Substitutions in a minibinder against a Janibacter LuxR-type protein

The target was an HTH luxR-type domain-containing protein from Janibacter, or possibly one domain of it.

Target sequence: MSPADGVAPIRVALLDDCEMVARGVAAMLADHPGRVDLVEADHRLVVAQPVDIALWDAFAPGASAKDRPGAVDDSLVRRTVLYTWDVSSRSVRLAQERHLSGVLSKSASAGRLVDALERIDAGDLVVMGPEHEVTEDWAEGDGWPGRAEGLTRRQSDVVRLVVAGLSNQQIAHACYLSMNSVKSYIRAAYRTMGVSSRSQAVLWGVDHGFRHHRP

Starting minibinder: GGAIVKVRRSPDGRFLEAGLEYRRPRVVLELQQRYPAVNPNRPRNDPNDPNVKLYKRMLRAVVERLDRLPEEEIPETAQEALEAIFEYFRRLAQ

The two are predicted to dock like this:
């Protein structure tokens, strides 16, 4: 059976001597069985069995250069990641100097932590900063569907209404725009989207996160 | 590349919150910052907030710089740029 299919959980060791952190990480990872498994949480900064990822707080009390995971037998630890309260240019620089696979904030939610661990296991370098507010609104910030493809927010709003089936006149009314402005936004949006008809625009919108996703 | 810039006023209006999600084939950044808002009574999602617009412009300029860098230079450069921008807005809010 190939581990490339992600069948086995990621084996994680926590190299941090704070009992509260160890209990917190254990609780967070326990909510994600099958994805990650905390197999060691030993304060001695020693890994006694093979793990995929070691979480290391280089700034914890008792941490020293002599006890760094970088001196640990590489045959036991595939990747090492800084796990710290403060993600900064200093901690990023340390991770890069030590050839670590990431810097993860201890303030991140369990879901963000597990997502990051999966990316690290896949070979990515991940830097995940502190989580100041956890709401669905933050996930949607000032982002909008089509942003990555080059749509402005106004163009995206107009495309959403096109996908919803509104006529240009209905769009003008809903957006408090003149008909000429709506036509201009549509023309610019279609150019950016690479489509030439309303039918093509609706199909494009379904594929790019607009309101009426395909079932 | 794969970049998402997020800037908003916090739900209670007291902070500006900014986020950068940036992806290259081997690098993933998920960075956030928060600082006191200059005008805490301004509506949460006001698209005309000049500080939100300015911060978005600065973050987009950072993304353009990162797009031109080799992957190994991206994490430190992004963090340093974000810290400099956050310091600018922190001073502005005073």
């Amino acid at each position: 059976m190939s581990p490339a299919d992600g069948v086995a959980p990621i084996r994680v060791a926590l190299l941090d001597d704070c009992e509260m952190v160890a209990r917190g990480v254990a609780a967070m990872l326990a909510d994600h069985p099958g994805r990650v498994d905390l197999v060691e949480a030993d304060h001695r900064l020693v890994v006694a069995q093979p793990v995929d990822i070691a979480l290391w707080d280089a700034f914890a009390p008792g941490a020293s250069a002599k006890d760094r995971p970088g001196a640990v037998d590489d045959s036991l630890v595939r990747r090492t990641v800084l796990y710290t309260w403060d993600v900064s240019s200093r901690s990023v620089r340390l991770a890069q100097e030590r050839h670590l696979s990431g810097v993860l904030s201890k303030s991140a939610s369990a879901g963000r932590l597990v997502d990051a661990l999966e990316r690290i296991d896949a070979g990515d370098l991940v830097v995940m900063g502190p989580e100041h507010e956890v709401t669905e609104d933050w996930a949607e910030g000032d982002g909008w569907p089509g942003r990555a493809e080059g749509l402005t927010r106004r163009q995206s709003d107009v495309v959403r209404l096109v996908v919803a089936g509104l006529s240009n006149q209905q769009i003008a009314h809903a957006c408090y725009l003149s008909m000429n402005s709506v036509k201009s936004y549509i023309r610019a949006a279609y150019r950016t989207m690479g489509v030439s008809s309303r039918s093509q625009a609706v199909l494009w919108g379904v594929d790019h996160g607009f309101r009426h996703h395909r079932p | 590349g794969g970049a998402i810039v997020k800037v908003r006023r916090s739900p209670d209006g007291r902070f500006l919150e900014a986020g950068l999600e940036y992806r290259r084939p081997r690098v993933v950044l998920e960075l956030q910052q928060r600082y006191p808002a200059v005008n805490p009574n301004r509506p949460r999602n006001d698209p005309n907030d000049p500080n939100v617009k300015l911060y978005k412009r600065m973050l987009r300029a950072v993304v353009e710089r990162l797009d031109r860098l080799p992957e190994e230079e991206i994490p430190e450069t992004a963090q340093e740029a974000l810290e400099a921008i956050f310091e600018y807005f922190r001073r502005l809010a005073q």

All structures and binding outcomes described here were computed rather than measured.

1. The first candidate combined A18S, in the binder's second strand, with Q79E, in its second helix. A18 had grazed target W138, while Q79 had rested against target S88, S89 and V92. The candidate ranked far lower than the start, which remained the working design. No reliable binding arrangement emerged. A charge beside the nonpolar V92 may have been costly, although the two substitutions were not separated.

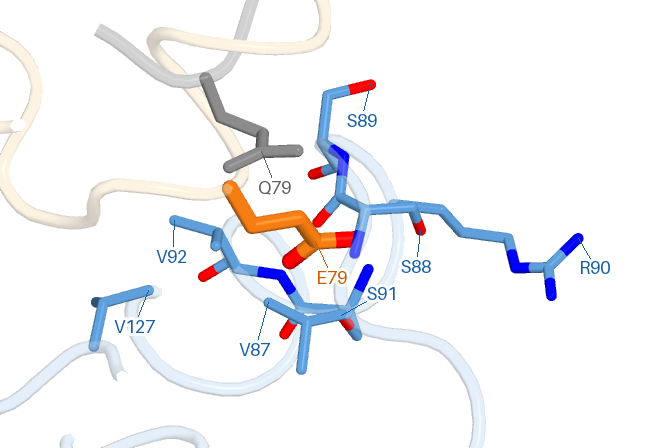
Q79E near target S88, S89 and V92, with the old side chain gray, the new one orange and target residues blue. Only one of the repeated predictions is pictured each time, with dashes for its possible hydrogen bonds; only those that persist from model to model count as bonds in the text.

2. A18S was next paired with G19E, altering adjacent strand residues that had both lightly touched target W138. Predicted affinity decreased sharply, and the binder's placement became uncertain. Polar groups may have been poor partners for the broad aromatic surface of a tryptophan.

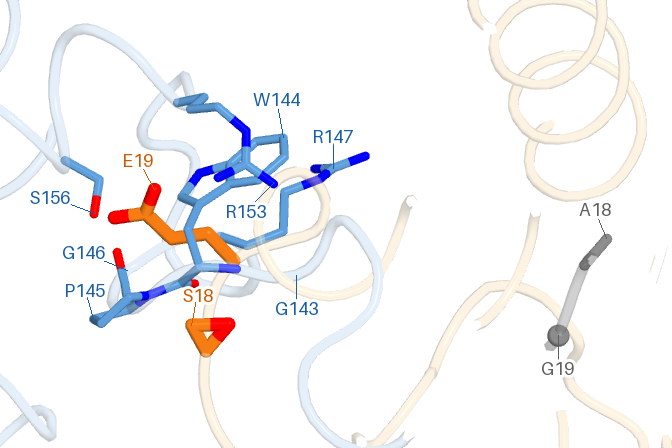
A18S and G19E, shown with target W144, R147 and R153.

3. V28I came with D67E, at a first-helix position without lasting target contact. V28, in the third strand, had lain against target R119, D124 and V126 and formed backbone hydrogen bonds with L125 and V127. The modelled interaction got much weaker, leaving no dependable complex to inspect. Isoleucine's extra carbon might have crowded the paired strands.

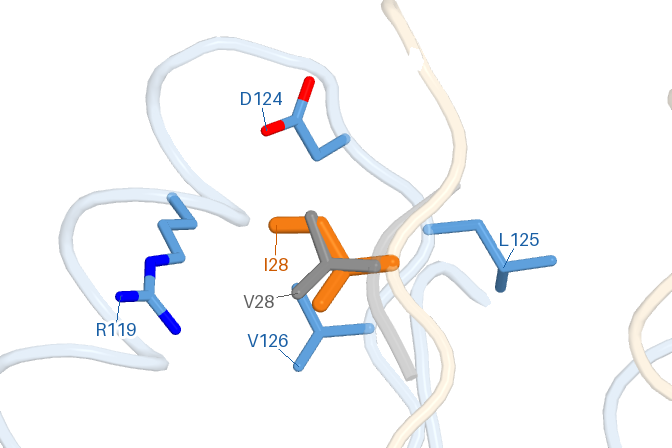
V28I among target R119, D124, L125 and V126.

4. G19Q and Q32E altered two light contacts: G19 had brushed target W138, and third-strand Q32 had skimmed target R112 and the loop from P130 to H132. The predicted effect was strongly negative. New contacts could not be assigned, but repulsion from target E131 or a poor fit of glutamine near W138 was plausible.

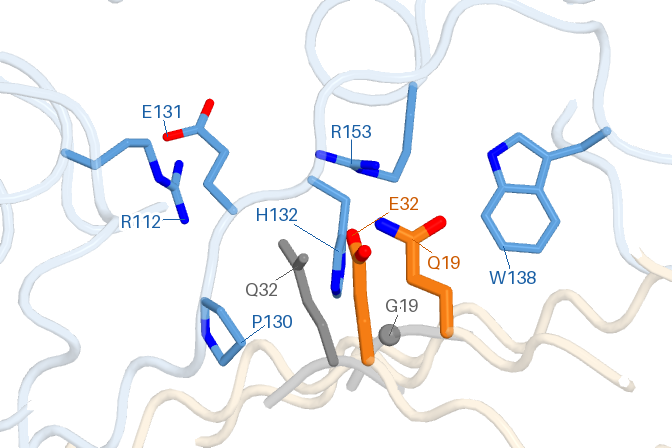
Q32E and G19Q with target R112, E131, H132 and W138.

5. This candidate carried A18T, E30K and R44V. A18 had bordered target W138, and loop residue R44 had no steady partner. Third-strand E30 had formed a salt bridge with target R112 and backbone hydrogen bonds with V127 and G129. The set was predicted to weaken binding greatly and gave no trustworthy complex. A lysine facing the positive R112 was one possible cause.

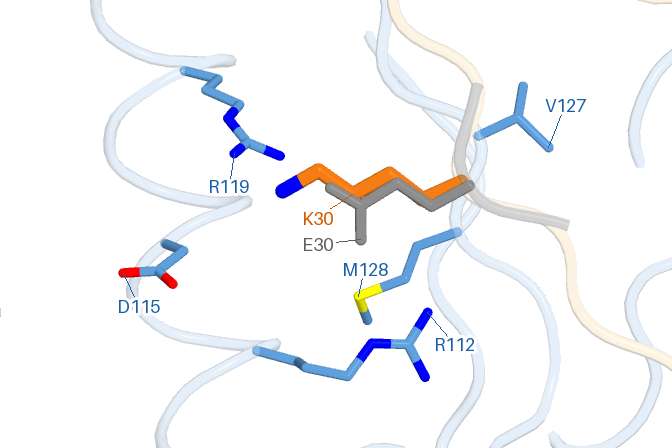
E30K with target R112, V127 and M128.

6. K6L, L29P and L31A were introduced together. First-strand K6 had leaned on target G141, and both third-strand leucines on target V127. The candidate ranked far lower, with no settled position on the target. Proline lacks an amide hydrogen and restricts the backbone, so it may have distorted the pairing strand, while alanine offered less nonpolar surface.

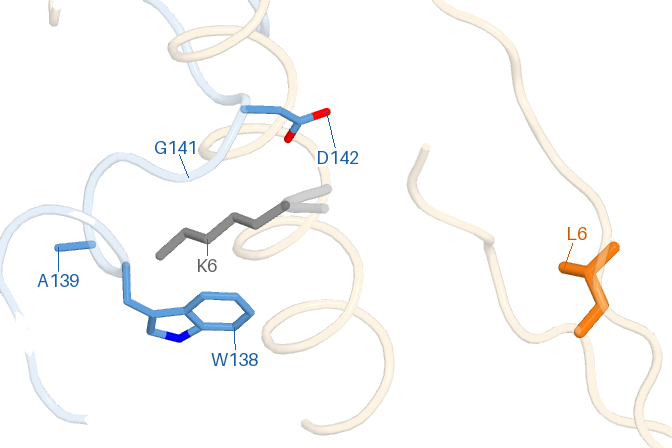
K6L near target W138, G141 and D142.

7. S10Y changed a binder loop residue without a regular partner, and E30Q neutralized the glutamate that had paired with target R112. Predicted affinity decreased steeply. With no credible bound structure, the contacts did not show whether the bulky tyrosine or the glutamine was responsible.

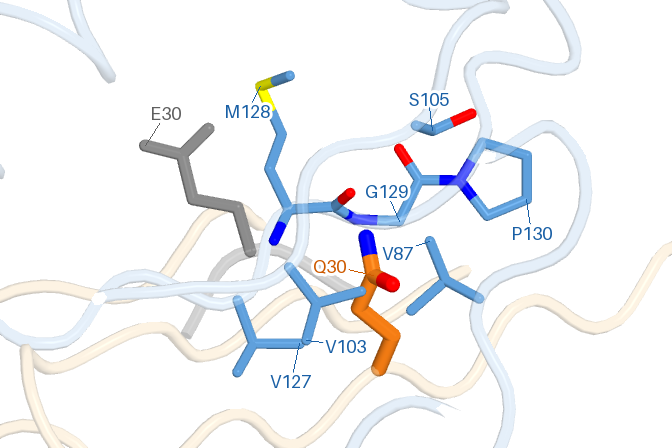
E30Q with target V127, M128 and G129.

8. Q32S, R34A and K56L replaced three polar side chains. Q32 had skimmed the target loop around E131, and third-strand R34 had contacted target H132 and formed a salt bridge with E133. First-helix K56 had formed another with target D142. The modelled interaction became far weaker, and its geometry was unresolved. Removing two positive charges from beside this acidic stretch may have contributed.

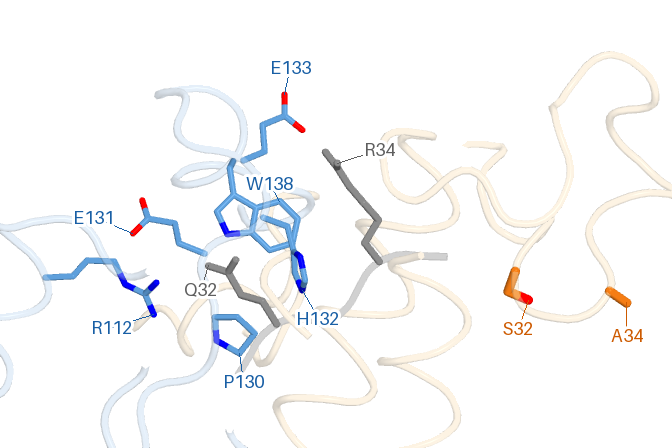
Q32S and R34A beside target E131, H132 and E133.

9. P75A and Q79M both lay in the second helix, where P75 had met target Q96 and L125, and Q79 had met target S88, S89 and V92. The candidate ranked higher and became the working design. A75 made only glancing contacts, whereas M79 kept the glutamine's partners and also reached target V87. A flexible, nonpolar chain probably suited this valine-flanked patch, though removing proline from the helix could also have helped.

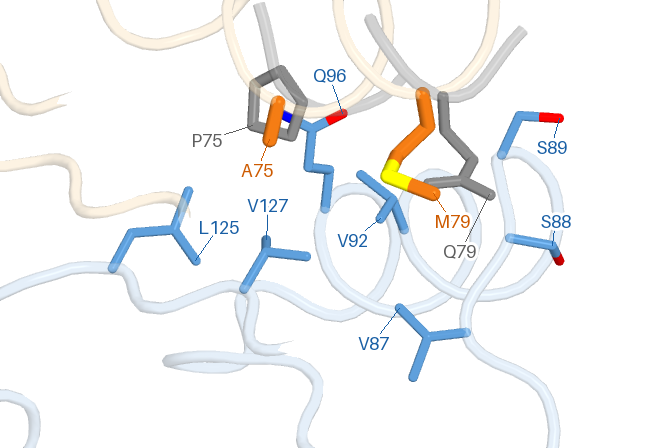
Q79M and P75A with target V87, S89, V92, Q96 and L125.

10. R26K, L31N and Q32P were then tried. In the new working design, loop residue R26 had bonded backbone to backbone with target L125, and L31 had grazed target V127 and G129. Q32 had hydrogen-bonded to target H132 and rested on W138. The predicted effect was heavily negative, and no convincing complex formed. Proline could not reproduce glutamine's hydrogen bonding, which may have loosened this end of the strand.

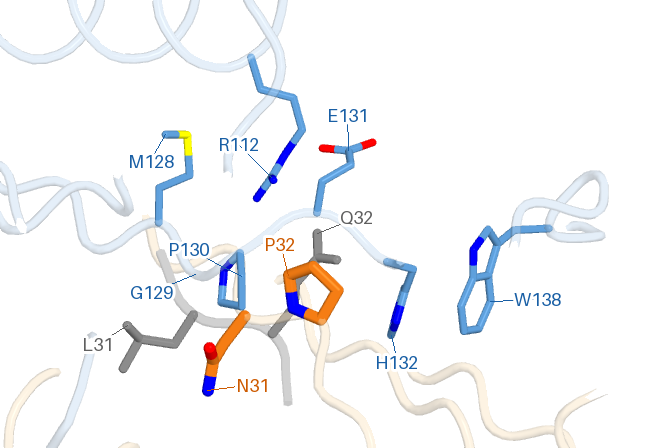
Q32P and L31N near target G129, H132 and W138.

11. K6A and R44Y accompanied M79I. K6 had only brushed target W138 and R44 had lacked stable contact, while M79 had covered target V87, S88, S89 and V92. The combination was predicted to weaken binding severely, and the binder could not be placed reliably. Isoleucine, branched near the backbone, may have lacked methionine's reach and flexibility.

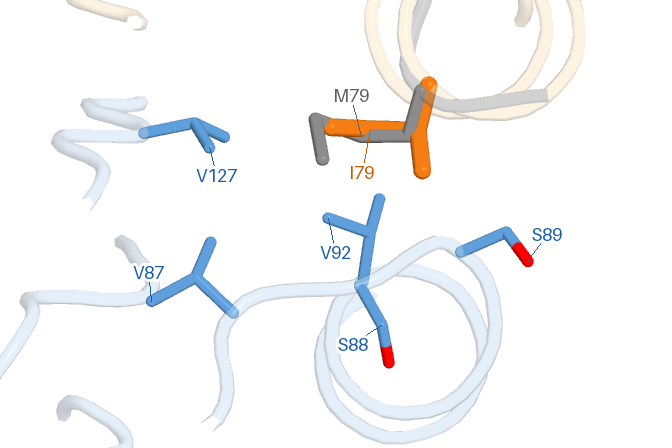
M79I beside target V87, S88, S89 and V92.

12. The next substitutions were R8K, R34S and E76W. First-strand R8 had hydrogen-bonded to target T135 and lain against W138, R34 had touched target H132, and second-helix E76 had formed a salt bridge with target R93. Predicted affinity decreased. In a shifted complex, K8 paired with target D137 and W76 rested on R93, but S34 had no steady partner and binder Q32 lost its bond to the H132 backbone. The losses along this target loop may have outweighed the new salt bridge.

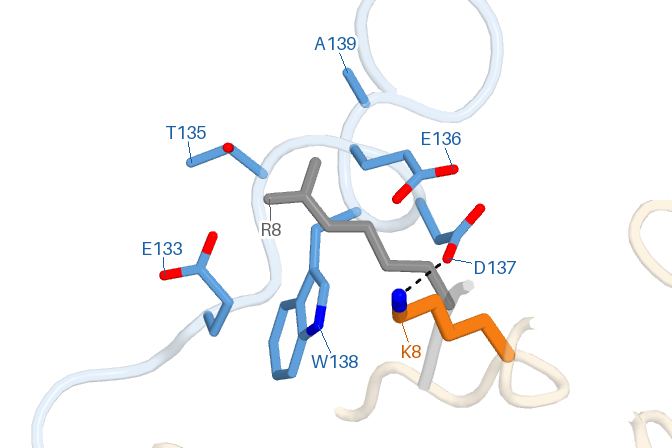
R8K with target T135, D137 and W138.

13. R44M changed the unengaged loop arginine, and E83M replaced a second-helix glutamate that had hydrogen-bonded to both the side chain and backbone of target S89. This candidate ranked far lower. The binder moved, M44 just reached target R160 and R214, and M83 held no lasting contact. Methionine's inability to replace the carboxylate's hydrogen bonds was a likely cause.

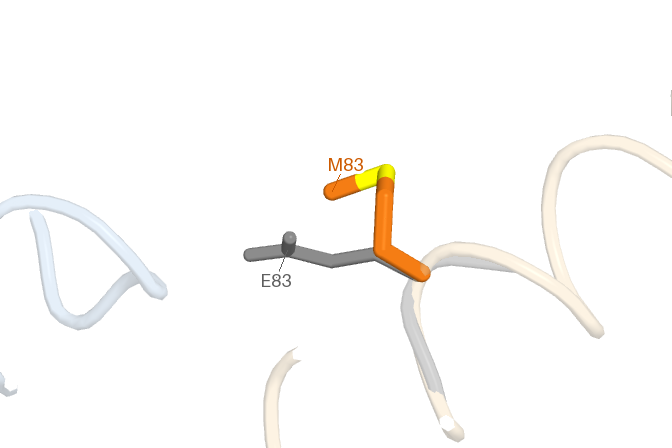
The E83M substitution in the binder.

14. R26K, L29F and A75H were combined. R26 had paired with the backbone of target L125, L29 had rested on target V127, and A75 had lightly touched target V92, Q96, L125 and V127. The modelled interaction got weaker. Yet K26 and F29 preserved the earlier contacts, and H75 bonded to the L125 backbone while lying along target L125 to V127. The contacts did not explain the decline.

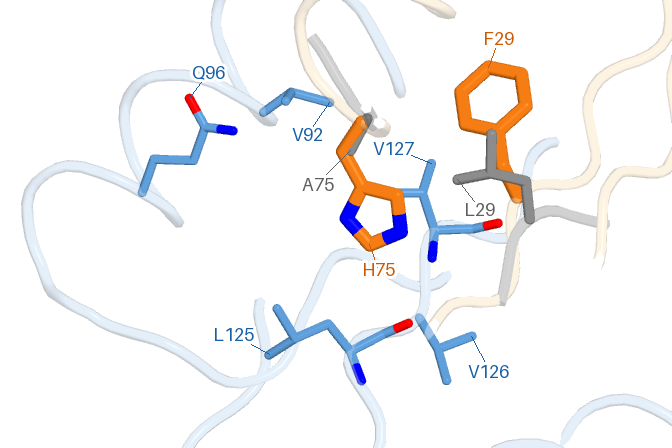
A75H and L29F with target V92, Q96, L125 and V127.

15. G19V, E30H and E76L replaced the glycine near target W138 and the glutamates that had formed salt bridges with target R112 and R93. Predicted affinity increased, and all three were carried into the working design. V19 now lay against W138, H30 kept the backbone pairing and met target M128, and L76 contacted target S89, V92 and R93. The binder also shifted, bringing its P11 onto target V134 and its R44 near the like-charged target R153. Better packing seemed to outweigh the lost salt bridges, which often contribute little when exposed to water, but no single substitution could be credited.

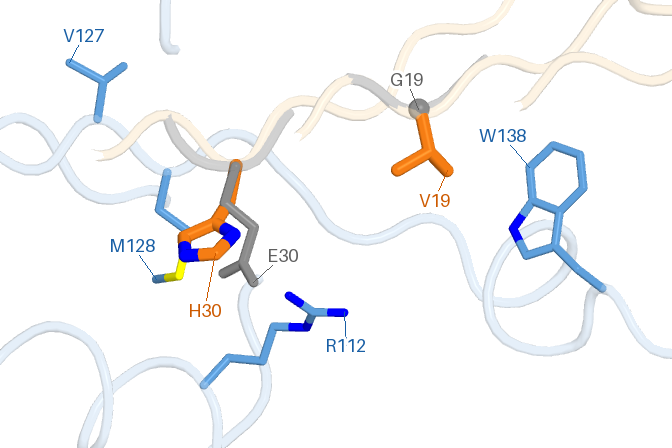
E30H and G19V with target R112, V127, M128 and W138.

16. D12G altered a binder loop residue with no consistent contact, and H30F replaced the histidine against target M128. Predicted affinity was essentially unchanged, and the working design was retained. F30 preserved the backbone bonds and touched target R119, V126 and M128, while a shift took binder R44 away from target R153. Either ring appeared acceptable at position 30, although the contacts did not reveal why these changes brought no gain.

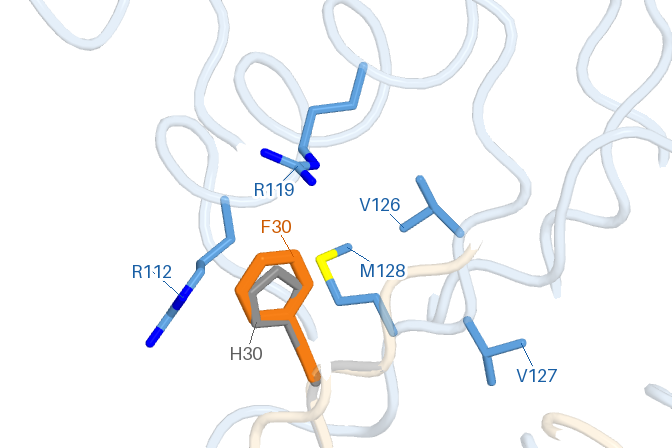
H30F among target R119, V126 and M128.

The best design was candidate 15, which carried G19V, E30H, P75A, E76L and Q79M. It ranked far higher than the start, and its interface was predicted with confidence.

Final minibinder: GGAIVKVRRSPDGRFLEAVLEYRRPRVVLHLQQRYPAVNPNRPRNDPNDPNVKLYKRMLRAVVERLDRLPEEEIALTAMEALEAIFEYFRRLAQ

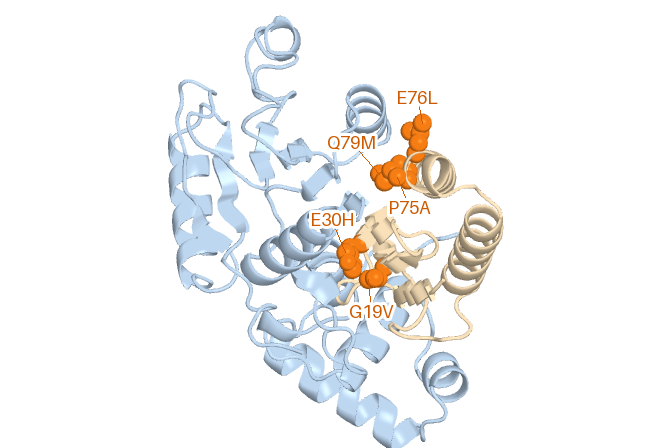
The whole final complex, with the target pale blue, the binder pale orange and side chains that differ from the start as orange spheres.

The predictions favored a binder whose residues 26, 28 and 30 paired through the backbone with target L125, V127 and G129. Along that strand, the best design had a compact valine at 28, leucine at 29, a ring at 30 against target M128, and glutamine at 32 bonding to target H132. A small nonpolar residue at 19 joined binder R8 against target W138. In the second helix, the favored combination was alanine at 75, leucine at 76 and flexible methionine at 79 around target V92, with glutamates at 80 and 83 engaging target R93 and S89, respectively.

The predictions disfavored candidates with proline in the pairing strand, polar residues at 18 or 19, lysine or glutamine at 30, bulky rings at 75 or 76, glutamate or isoleucine at 79, or no hydrogen-bonding partner for target S89 at 83. Because every candidate combined substitutions, each of these preferences remained an inference.